# Tuning an antibody Fv against a PadR-family regulator

The target was a transcription regulator PadR N-terminal domain-containing protein: MTEQMQVQLKKGALEMCVLALLARGESYAYEIASALSSGVGMGEGTIYPLMRRMQDDKLVETRLAESNSGPPRKYYRLTAAGRSAFAAQKREWRAFTTAVDTLLGER

The starting binder was this antibody Fv: VH: QVQLVQSGAEVKKPGASVKVSCKAFGYDFTDYGLHWVRQAPGQGLEWVGWIDPSDGNTNYAQKFQGRVTMTRDTSISTAYMELSRLRSDDTAVYYCARQPSRLEAKMIWGQGTMVTVSS VL: DIQMTQSPSSVSASVGDRVTIACRASESVLIFLNWYQQRPGKAPQLLIYAISKLGSGVPSRFSGSGSGTDFTLTINSLQPEDFATYYCQQEDIESWTFGGGTKLEIK

Folding the sequences together gives this model.
């Protein structure tokens, strides 16, 4: 699989991956980026613009967390719309991947 | 102060049911999922299930499917776990645990509720 | 369901020793692998999350490593307070799976 093809396959699922991370708990942006970089290999240059778009789409929101030793830090959490989007996207992904696996002879 | 406070110890006969409560303090109860974990004497940790307090959605370990019911009352920030048709091997400490906060890299556990099932 | 296998089930060691504990998942868990420490009669406490990130207040003598299905907890220069039981845990959005535990005993 070429690098360009890997990027295209991963982009189709990135929003769902952000939603899945935040469904596990609220998080700082750098932890989301780190998790996606190490987990699915997507760079920060792709992840931060995606998160901004998701915030604009009201799927995620930011809040300030108090810090014991510095200024408050911004973190992300799912909105109600984000939780609904995640449930729908997870369902569609399962249906799609099942169909793809059948065509590939994996199921 | 963020904490989870569980109901007291229970002694039950085989075939009975038990309902354990877990009251949340110091945070918005509907913002975090709640897990239930048990530990039989001298044994390891065993996940029982999870509830989303915001909508009441649940997921149970296959072993407990059909015997466990998890509910919550958001007006008093309290989650419940009910286990029916008890057997002696259900004897364990039952913990509630809040979905971890990545902000503090910390997990909040209840103090545990001992449930003893004996004839 | 994912199976989590820990080894060894117990280990005896002295203060100052280095100890490693292994955890294997039956299928890939990406970065969603945590470690817990539990003292007798107490609830477990988060030690390591996302394979290698230290929990709040956890000393740097603890470290985690691994990828995919094979993970290791390392304790450098054991202290008296480190004698406890250790669990690995796979974290999914709506479910958890724990390893069988490793009891670390003082020798």

The site centered on target residues 20 to 35, where a short loop joined two helices. The light chain gathered around the target's Arg24, while the heavy chain covered the loop from Glu26 to Tyr28 and reached Arg77 on a nearby strand.

Binder residues carry H: (heavy) or L: (light) and are numbered sequentially along each chain; unprefixed residues belong to the target. Each candidate was compared with the parent sequence, the best design up to that point. All structures and binding effects were computed, not measured, and may be mistaken.

## H:Leu103Trp and L:Lys53His

Honestly, this mutant looked like a step backward in the prediction. H:Leu103 had rested against Glu26, Ser27, Tyr28 and Tyr75, while L:Lys53 only grazed Glu31 and Ser34. Tryptophan may have been too bulky for the target loop, but the candidate could not be placed reliably enough to tell.

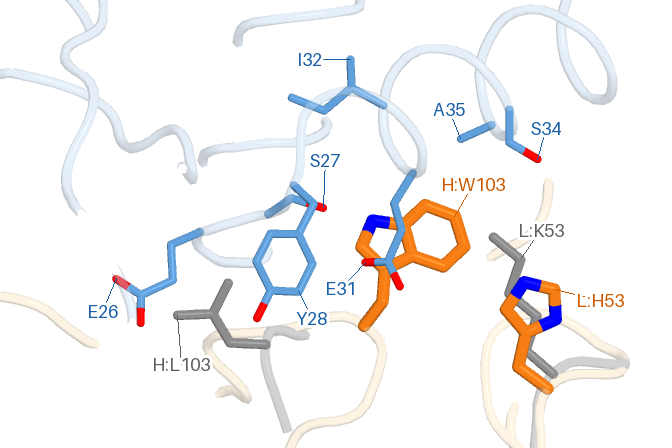
H:Leu103Trp and L:Lys53His laid onto the parent pose near Tyr28 and Glu31, with old side chains gray, new ones orange and target residues blue. These views use one predicted model apiece and draw its polar contacts as dashes; only those that persist from model to model count as bonds in the text.

## L:Glu91Tyr and L:Asp92Tyr

The double tyrosine variant showed reduced predicted binding. L:Asp92 had formed a salt bridge with Arg24, and L:Glu91 lay just within reach of it. No dependable structure emerged, but removing both negative charges beside an arginine plausibly cost electrostatic attraction.

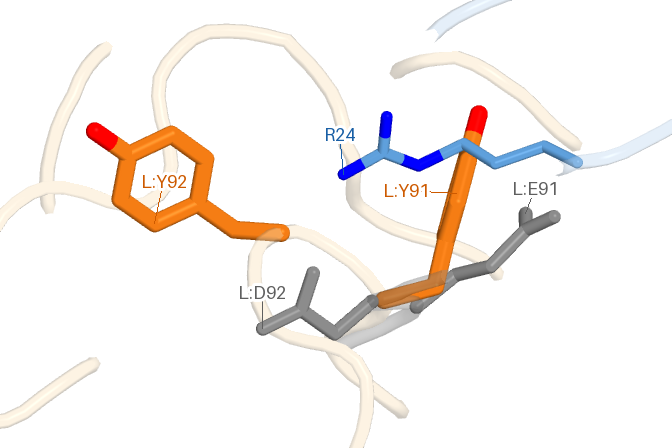
L:Glu91Tyr and L:Asp92Tyr laid onto the parent pose beside Arg24.

## L:Phe32Asp and L:Tyr49His

On this prediction, L:Phe32Asp with L:Tyr49His would make binding weaker. The phenylalanine had leaned on Leu21 and Arg24, and the framework tyrosine had hydrogen-bonded to Glu31. The new arrangement was uncertain, though aspartate offers little nonpolar surface and histidine has a shorter reach than tyrosine.

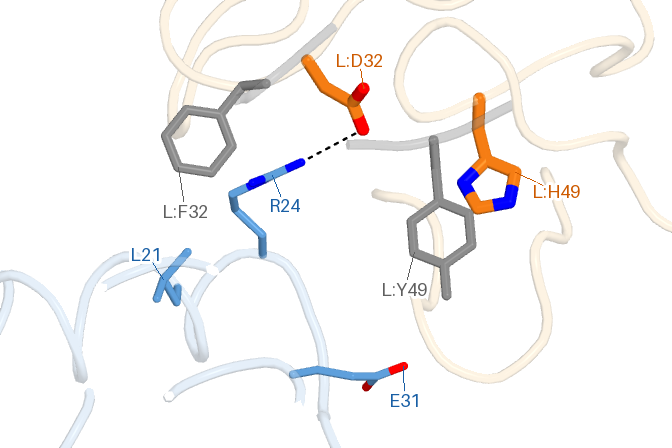
L:Phe32Asp and L:Tyr49His with Leu21, Arg24 and Glu31.

## H:Gln99Asp and L:Leu30His

For this candidate, predicted affinity was lower than for the parent sequence. H:Gln99 had lain against Arg24 and hydrogen-bonded to its backbone, while L:Leu30 brushed Gly39. Aspartate is shorter and lacks glutamine's amide donor, so that bond may have gone, although the new contacts were unresolved.

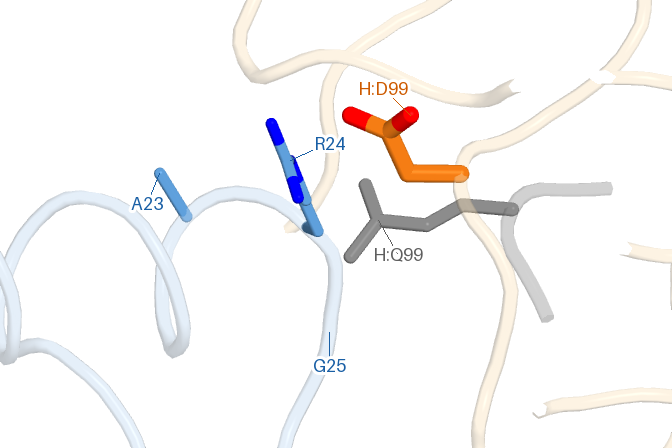
H:Gln99Asp beside Ala23, Arg24 and Gly25.

## H:Ser54Leu and H:Leu103Asn

With H:Ser54Leu and H:Leu103Asn swapped in, the Fv ended up a weaker predicted binder. H:Ser54 had no consistent target contact to lose. Suspicion therefore fell on the polar asparagine replacing leucine beside Tyr28 and Tyr75, but there was no trustworthy pose to check.

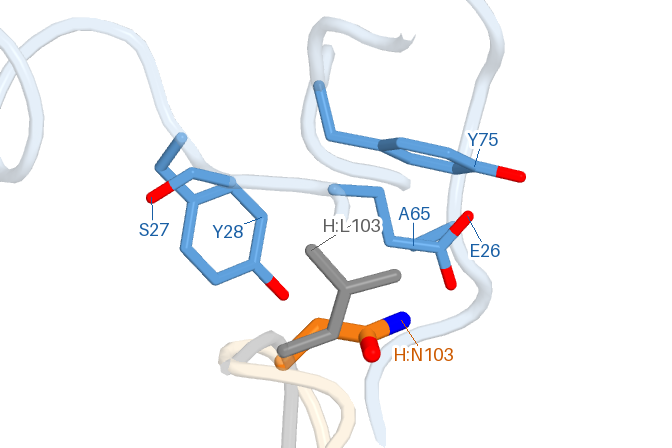
H:Leu103Asn laid onto the parent pose near Ser27, Tyr28 and Tyr75.

## H:Tyr32Leu and H:Arg102Asn

As modelled, this pair looked like a setback. H:Tyr32 had both touched and hydrogen-bonded to Glu26, and H:Arg102 had rested on Ser27. Leucine cannot make that hydrogen bond, and asparagine covers less surface than arginine. Either could have mattered, and the binding geometry remained unclear.

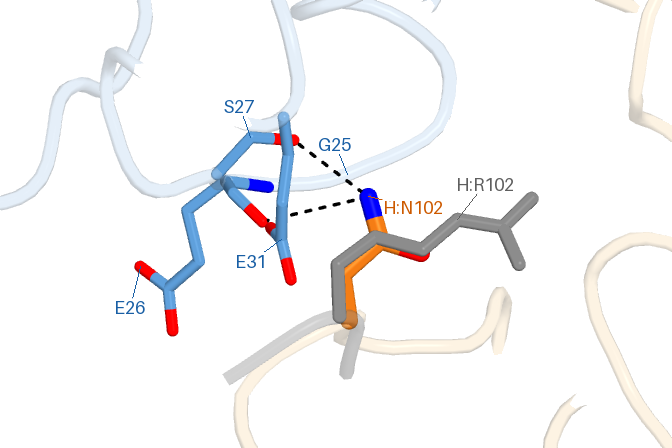
H:Arg102Asn near Glu26, Ser27 and Glu31.

## H:Tyr32Trp and H:Ser101Thr

This variant showed reduced binding in the calculation. Both positions had faced Glu26, H:Tyr32 closely and H:Ser101 only marginally. The substitutions added bulk and removed the tyrosine hydroxyl, perhaps spoiling the fit against the loop, though no convincing complex was found.

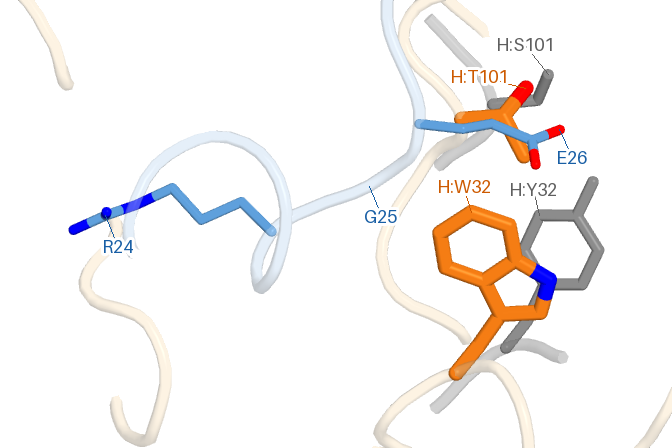
H:Tyr32Trp and H:Ser101Thr with Arg24, Gly25 and Glu26.

## H:Arg102Ala and L:Tyr49Ala

These two alanines were predicted to weaken binding. They removed most of the arginine that met Ser27 and the tyrosine ring whose hydroxyl bonded to Glu31. The candidate had no well-defined placement; trimming probably gave up contact without supplying anything in return.

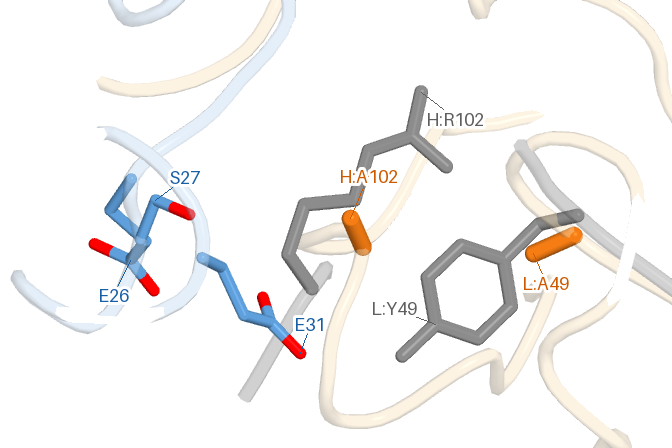
H:Arg102Ala and L:Tyr49Ala laid onto the parent pose near Glu26, Ser27 and Glu31.

## H:Tyr32Arg and L:Phe32Glu

Computed affinity for this candidate fell below that of the parent sequence. The heavy-chain ring had contacted Glu26, and the light-chain ring Leu21 and Arg24. The new charges looked complementary on paper, yet gave no reliable structure. Flexible, charged side chains may have been poor substitutes for aromatic packing.

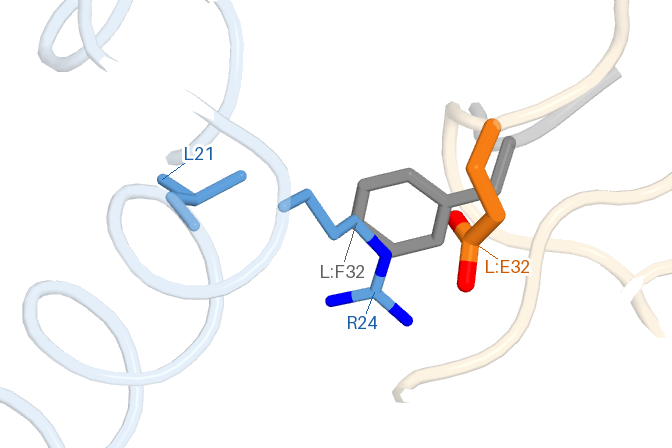
L:Phe32Glu laid onto the parent pose beside Leu21 and Arg24.

## H:Leu103Gln and L:Ile31Gln

Swapping in these two glutamines left a weaker binder, by prediction. H:Leu103 had covered the target loop and Tyr75, and L:Ile31 had sat on Ala35. Polar amides may have suited those surfaces less well, although their positions could not be established. The starting design remained the parent sequence.

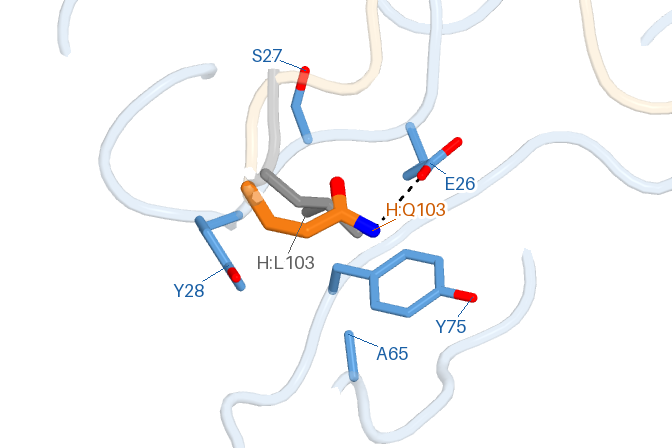
H:Leu103Gln near Ser27, Tyr28 and Tyr75.

## H:Arg102Ile and H:Leu103Ala

Honestly, this mutant looked like an improvement in the model. Where H:Arg102 had met only Ser27, isoleucine nestled against Leu21, Ser27, Glu31 and Ile32. The smaller H:Ala103 kept Ser27 and Tyr28 but released Glu26 and Tyr75.

Elsewhere, H:Asp31 gained a salt bridge and a backbone hydrogen bond with Arg83. H:Tyr32 traded its Glu26 interactions for contact with Gly25, and H:Gln99 lost its hydrogen bond to the Arg24 backbone. A branched hydrocarbon plausibly suited the nonpolar patch at Leu21 and Ile32, with alanine making room for the shift, but neither substitution was tested alone. Both were carried forward.

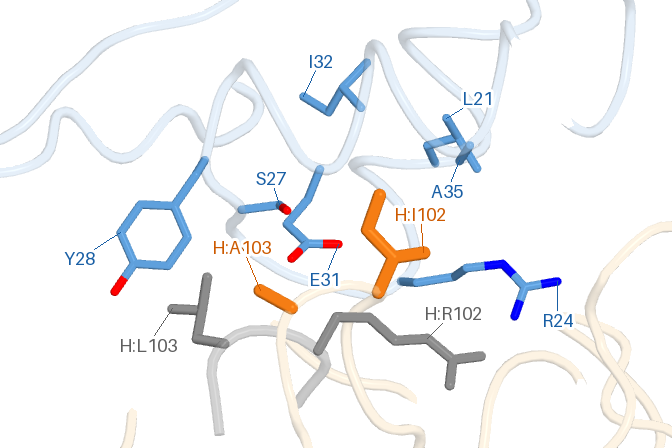
H:Arg102Ile and H:Leu103Ala near Leu21, Ser27, Tyr28 and Ile32, with the old binder laid onto the new pose.

## H:Gln99Tyr and H:Ala103Leu

This variant showed sharply reduced predicted binding. H:Gln99 had lain against Arg24, and H:Ala103 against Ser27 and Tyr28; enlarging both left no credible pose. Crowding around CDR-H3 was a reasonable guess, but leucine had fitted in the starting design, and its effect could not be separated from the tyrosine's.

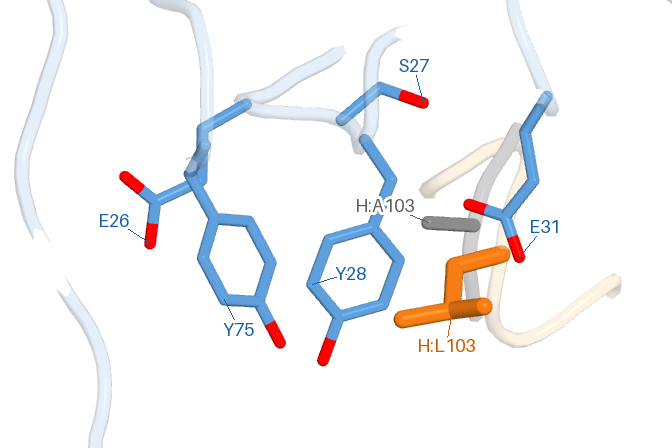
H:Ala103Leu near Ser27, Tyr28 and Tyr75.

## H:Thr30Ser and L:Ile93Gln

On this prediction, H:Thr30Ser with L:Ile93Gln would make binding weaker. The heavy-chain position only skimmed Arg83 with either residue. L:Gln93 retained isoleucine's contact with Arg24 but lost Ala23, and H:Ala103 slipped off Tyr28. Reduced nonpolar packing against the helix seemed a likely contributor.

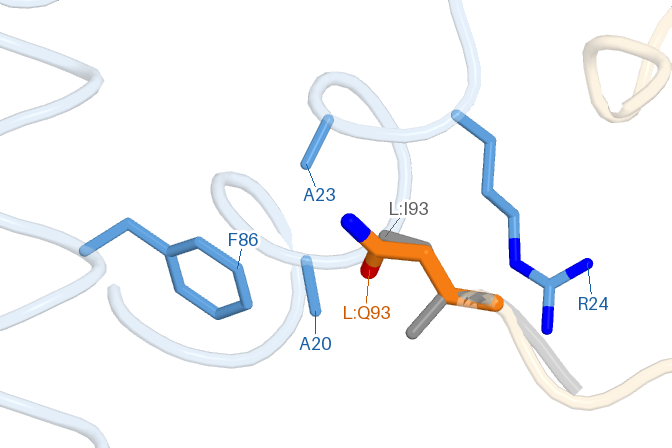
L:Ile93Gln with Ala20, Ala23, Arg24 and Phe86.

## H:Ser54Phe and H:Asp55Phe

For the double phenylalanine candidate, predicted affinity was higher than for the parent sequence. Neither original CDR-H2 residue had engaged the target consistently. Now H:Phe54 lay against Ala80 and Arg83, and H:Phe55 also met Arg83.

Aromatic rings can pack along arginine's long side chain and flat charged end. That added surface may have outweighed the contacts lost between H:Ala103 and Tyr28 and between L:Ile93 and Ala23. Both substitutions joined the parent sequence.

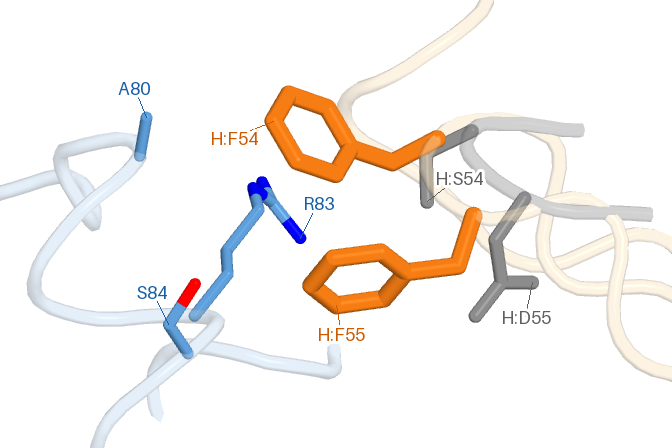
H:Ser54Phe and H:Asp55Phe with Ala80, Arg83 and Ser84.

## H:Pro100Leu and L:Glu91Asp

With H:Pro100Leu and L:Glu91Asp swapped in, the Fv ended up a stronger predicted binder. By this stage L:Glu91 had a salt bridge and a backbone hydrogen bond with Arg24, and aspartate preserved both. H:Leu100 grazed Arg24 just as proline had, while H:Ala103 regained Tyr28.

So small a change in contacts did not fully explain the gain. A shorter acid or a loop freed from proline may have settled more comfortably. Both substitutions were kept.

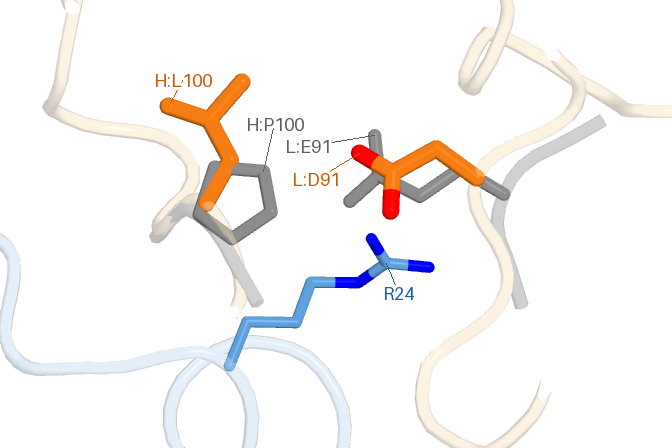
H:Pro100Leu and L:Glu91Asp beside Arg24.

## H:Thr30Leu and L:Leu30Val

In the prediction, this mutant looked like a wash. H:Leu30 stayed at the fringe of Arg83, like threonine before it, and L:Val30 maintained the contact leucine now made with Gly39. These edge positions appeared to tolerate the swaps, and the parent sequence was retained.

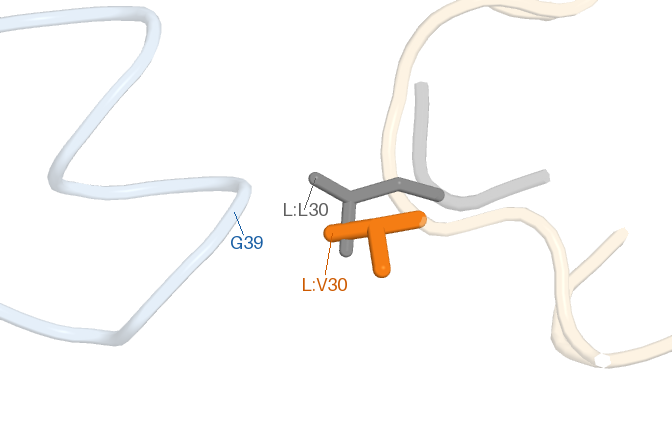
L:Leu30Val beside Gly39.

## H:Tyr32Thr and H:Ile102Gln

This variant showed greatly reduced computed binding. H:Tyr32 had covered Arg24 and Gly25, and H:Ile102 had fitted among Leu21, Ser27, Glu31 and Ile32. The candidate could not be positioned with confidence. Losing the ring, putting an amide into a partly nonpolar patch, or both could have accounted for the drop.

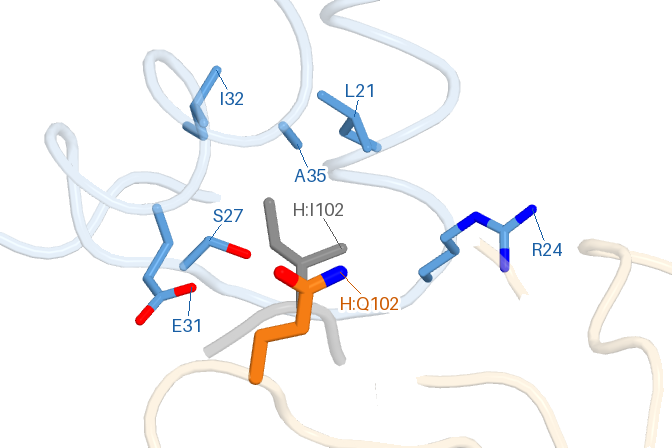
H:Ile102Gln near Leu21, Ser27, Glu31 and Ile32.

## The resulting design

The best design combined H:Ser54Phe, H:Asp55Phe, H:Pro100Leu, H:Arg102Ile, H:Leu103Ala and L:Glu91Asp. It ranked far above the start in the predictions and had a confidently modelled interface.

Its sequence was: VH: QVQLVQSGAEVKKPGASVKVSCKAFGYDFTDYGLHWVRQAPGQGLEWVGWIDPFFGNTNYAQKFQGRVTMTRDTSISTAYMELSRLRSDDTAVYYCARQLSIAEAKMIWGQGTMVTVSS VL: DIQMTQSPSSVSASVGDRVTIACRASESVLIFLNWYQQRPGKAPQLLIYAISKLGSGVPSRFSGSGSGTDFTLTINSLQPEDFATYYCQQDDIESWTFGGGTKLEIK

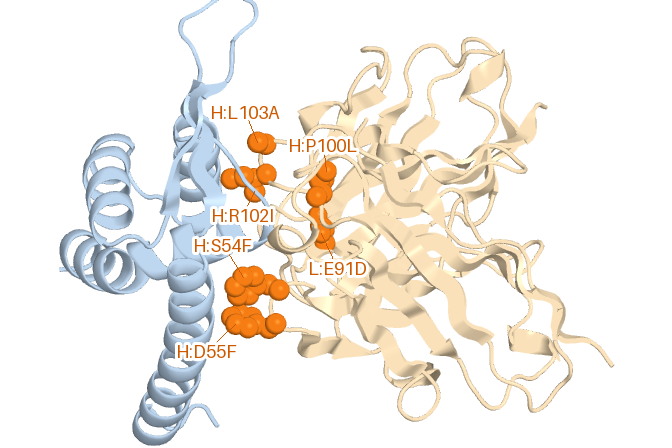
The whole final complex, with the target pale blue, the binder pale orange and side chains that differ from the start as orange spheres.

## What this target wanted from a binder

The predictions favored a compact, nonpolar CDR-H3 tip, with branched H:Ile102 reaching Leu21 and Ile32 and small H:Ala103 against Ser27 and Tyr28. They also favored surrounding Arg24 with both charge and packing. L:Asp91 supplied the acid, while H:Tyr32, H:Gln99, L:Phe32 and L:Ile93 supplied the surface, the last also touching Ala20 and Phe86.

Arg83 took a similar mix, with aromatic rings from H:Phe54 and H:Phe55 and an acid from H:Asp31. Further salt bridges, not tested in isolation, linked H:Asp28 and H:Asp31 to Arg77, L:Lys53 to Glu31, and L:Glu94 to Lys90.

The predictions disfavored candidates that stripped the acids near Arg24, replaced H:Tyr32, L:Phe32 or H:Gln99, or put polar amides at H:102, H:103 or L:93. Because substitutions always came in pairs, these preferences were better supported as combinations than as rules for single residues.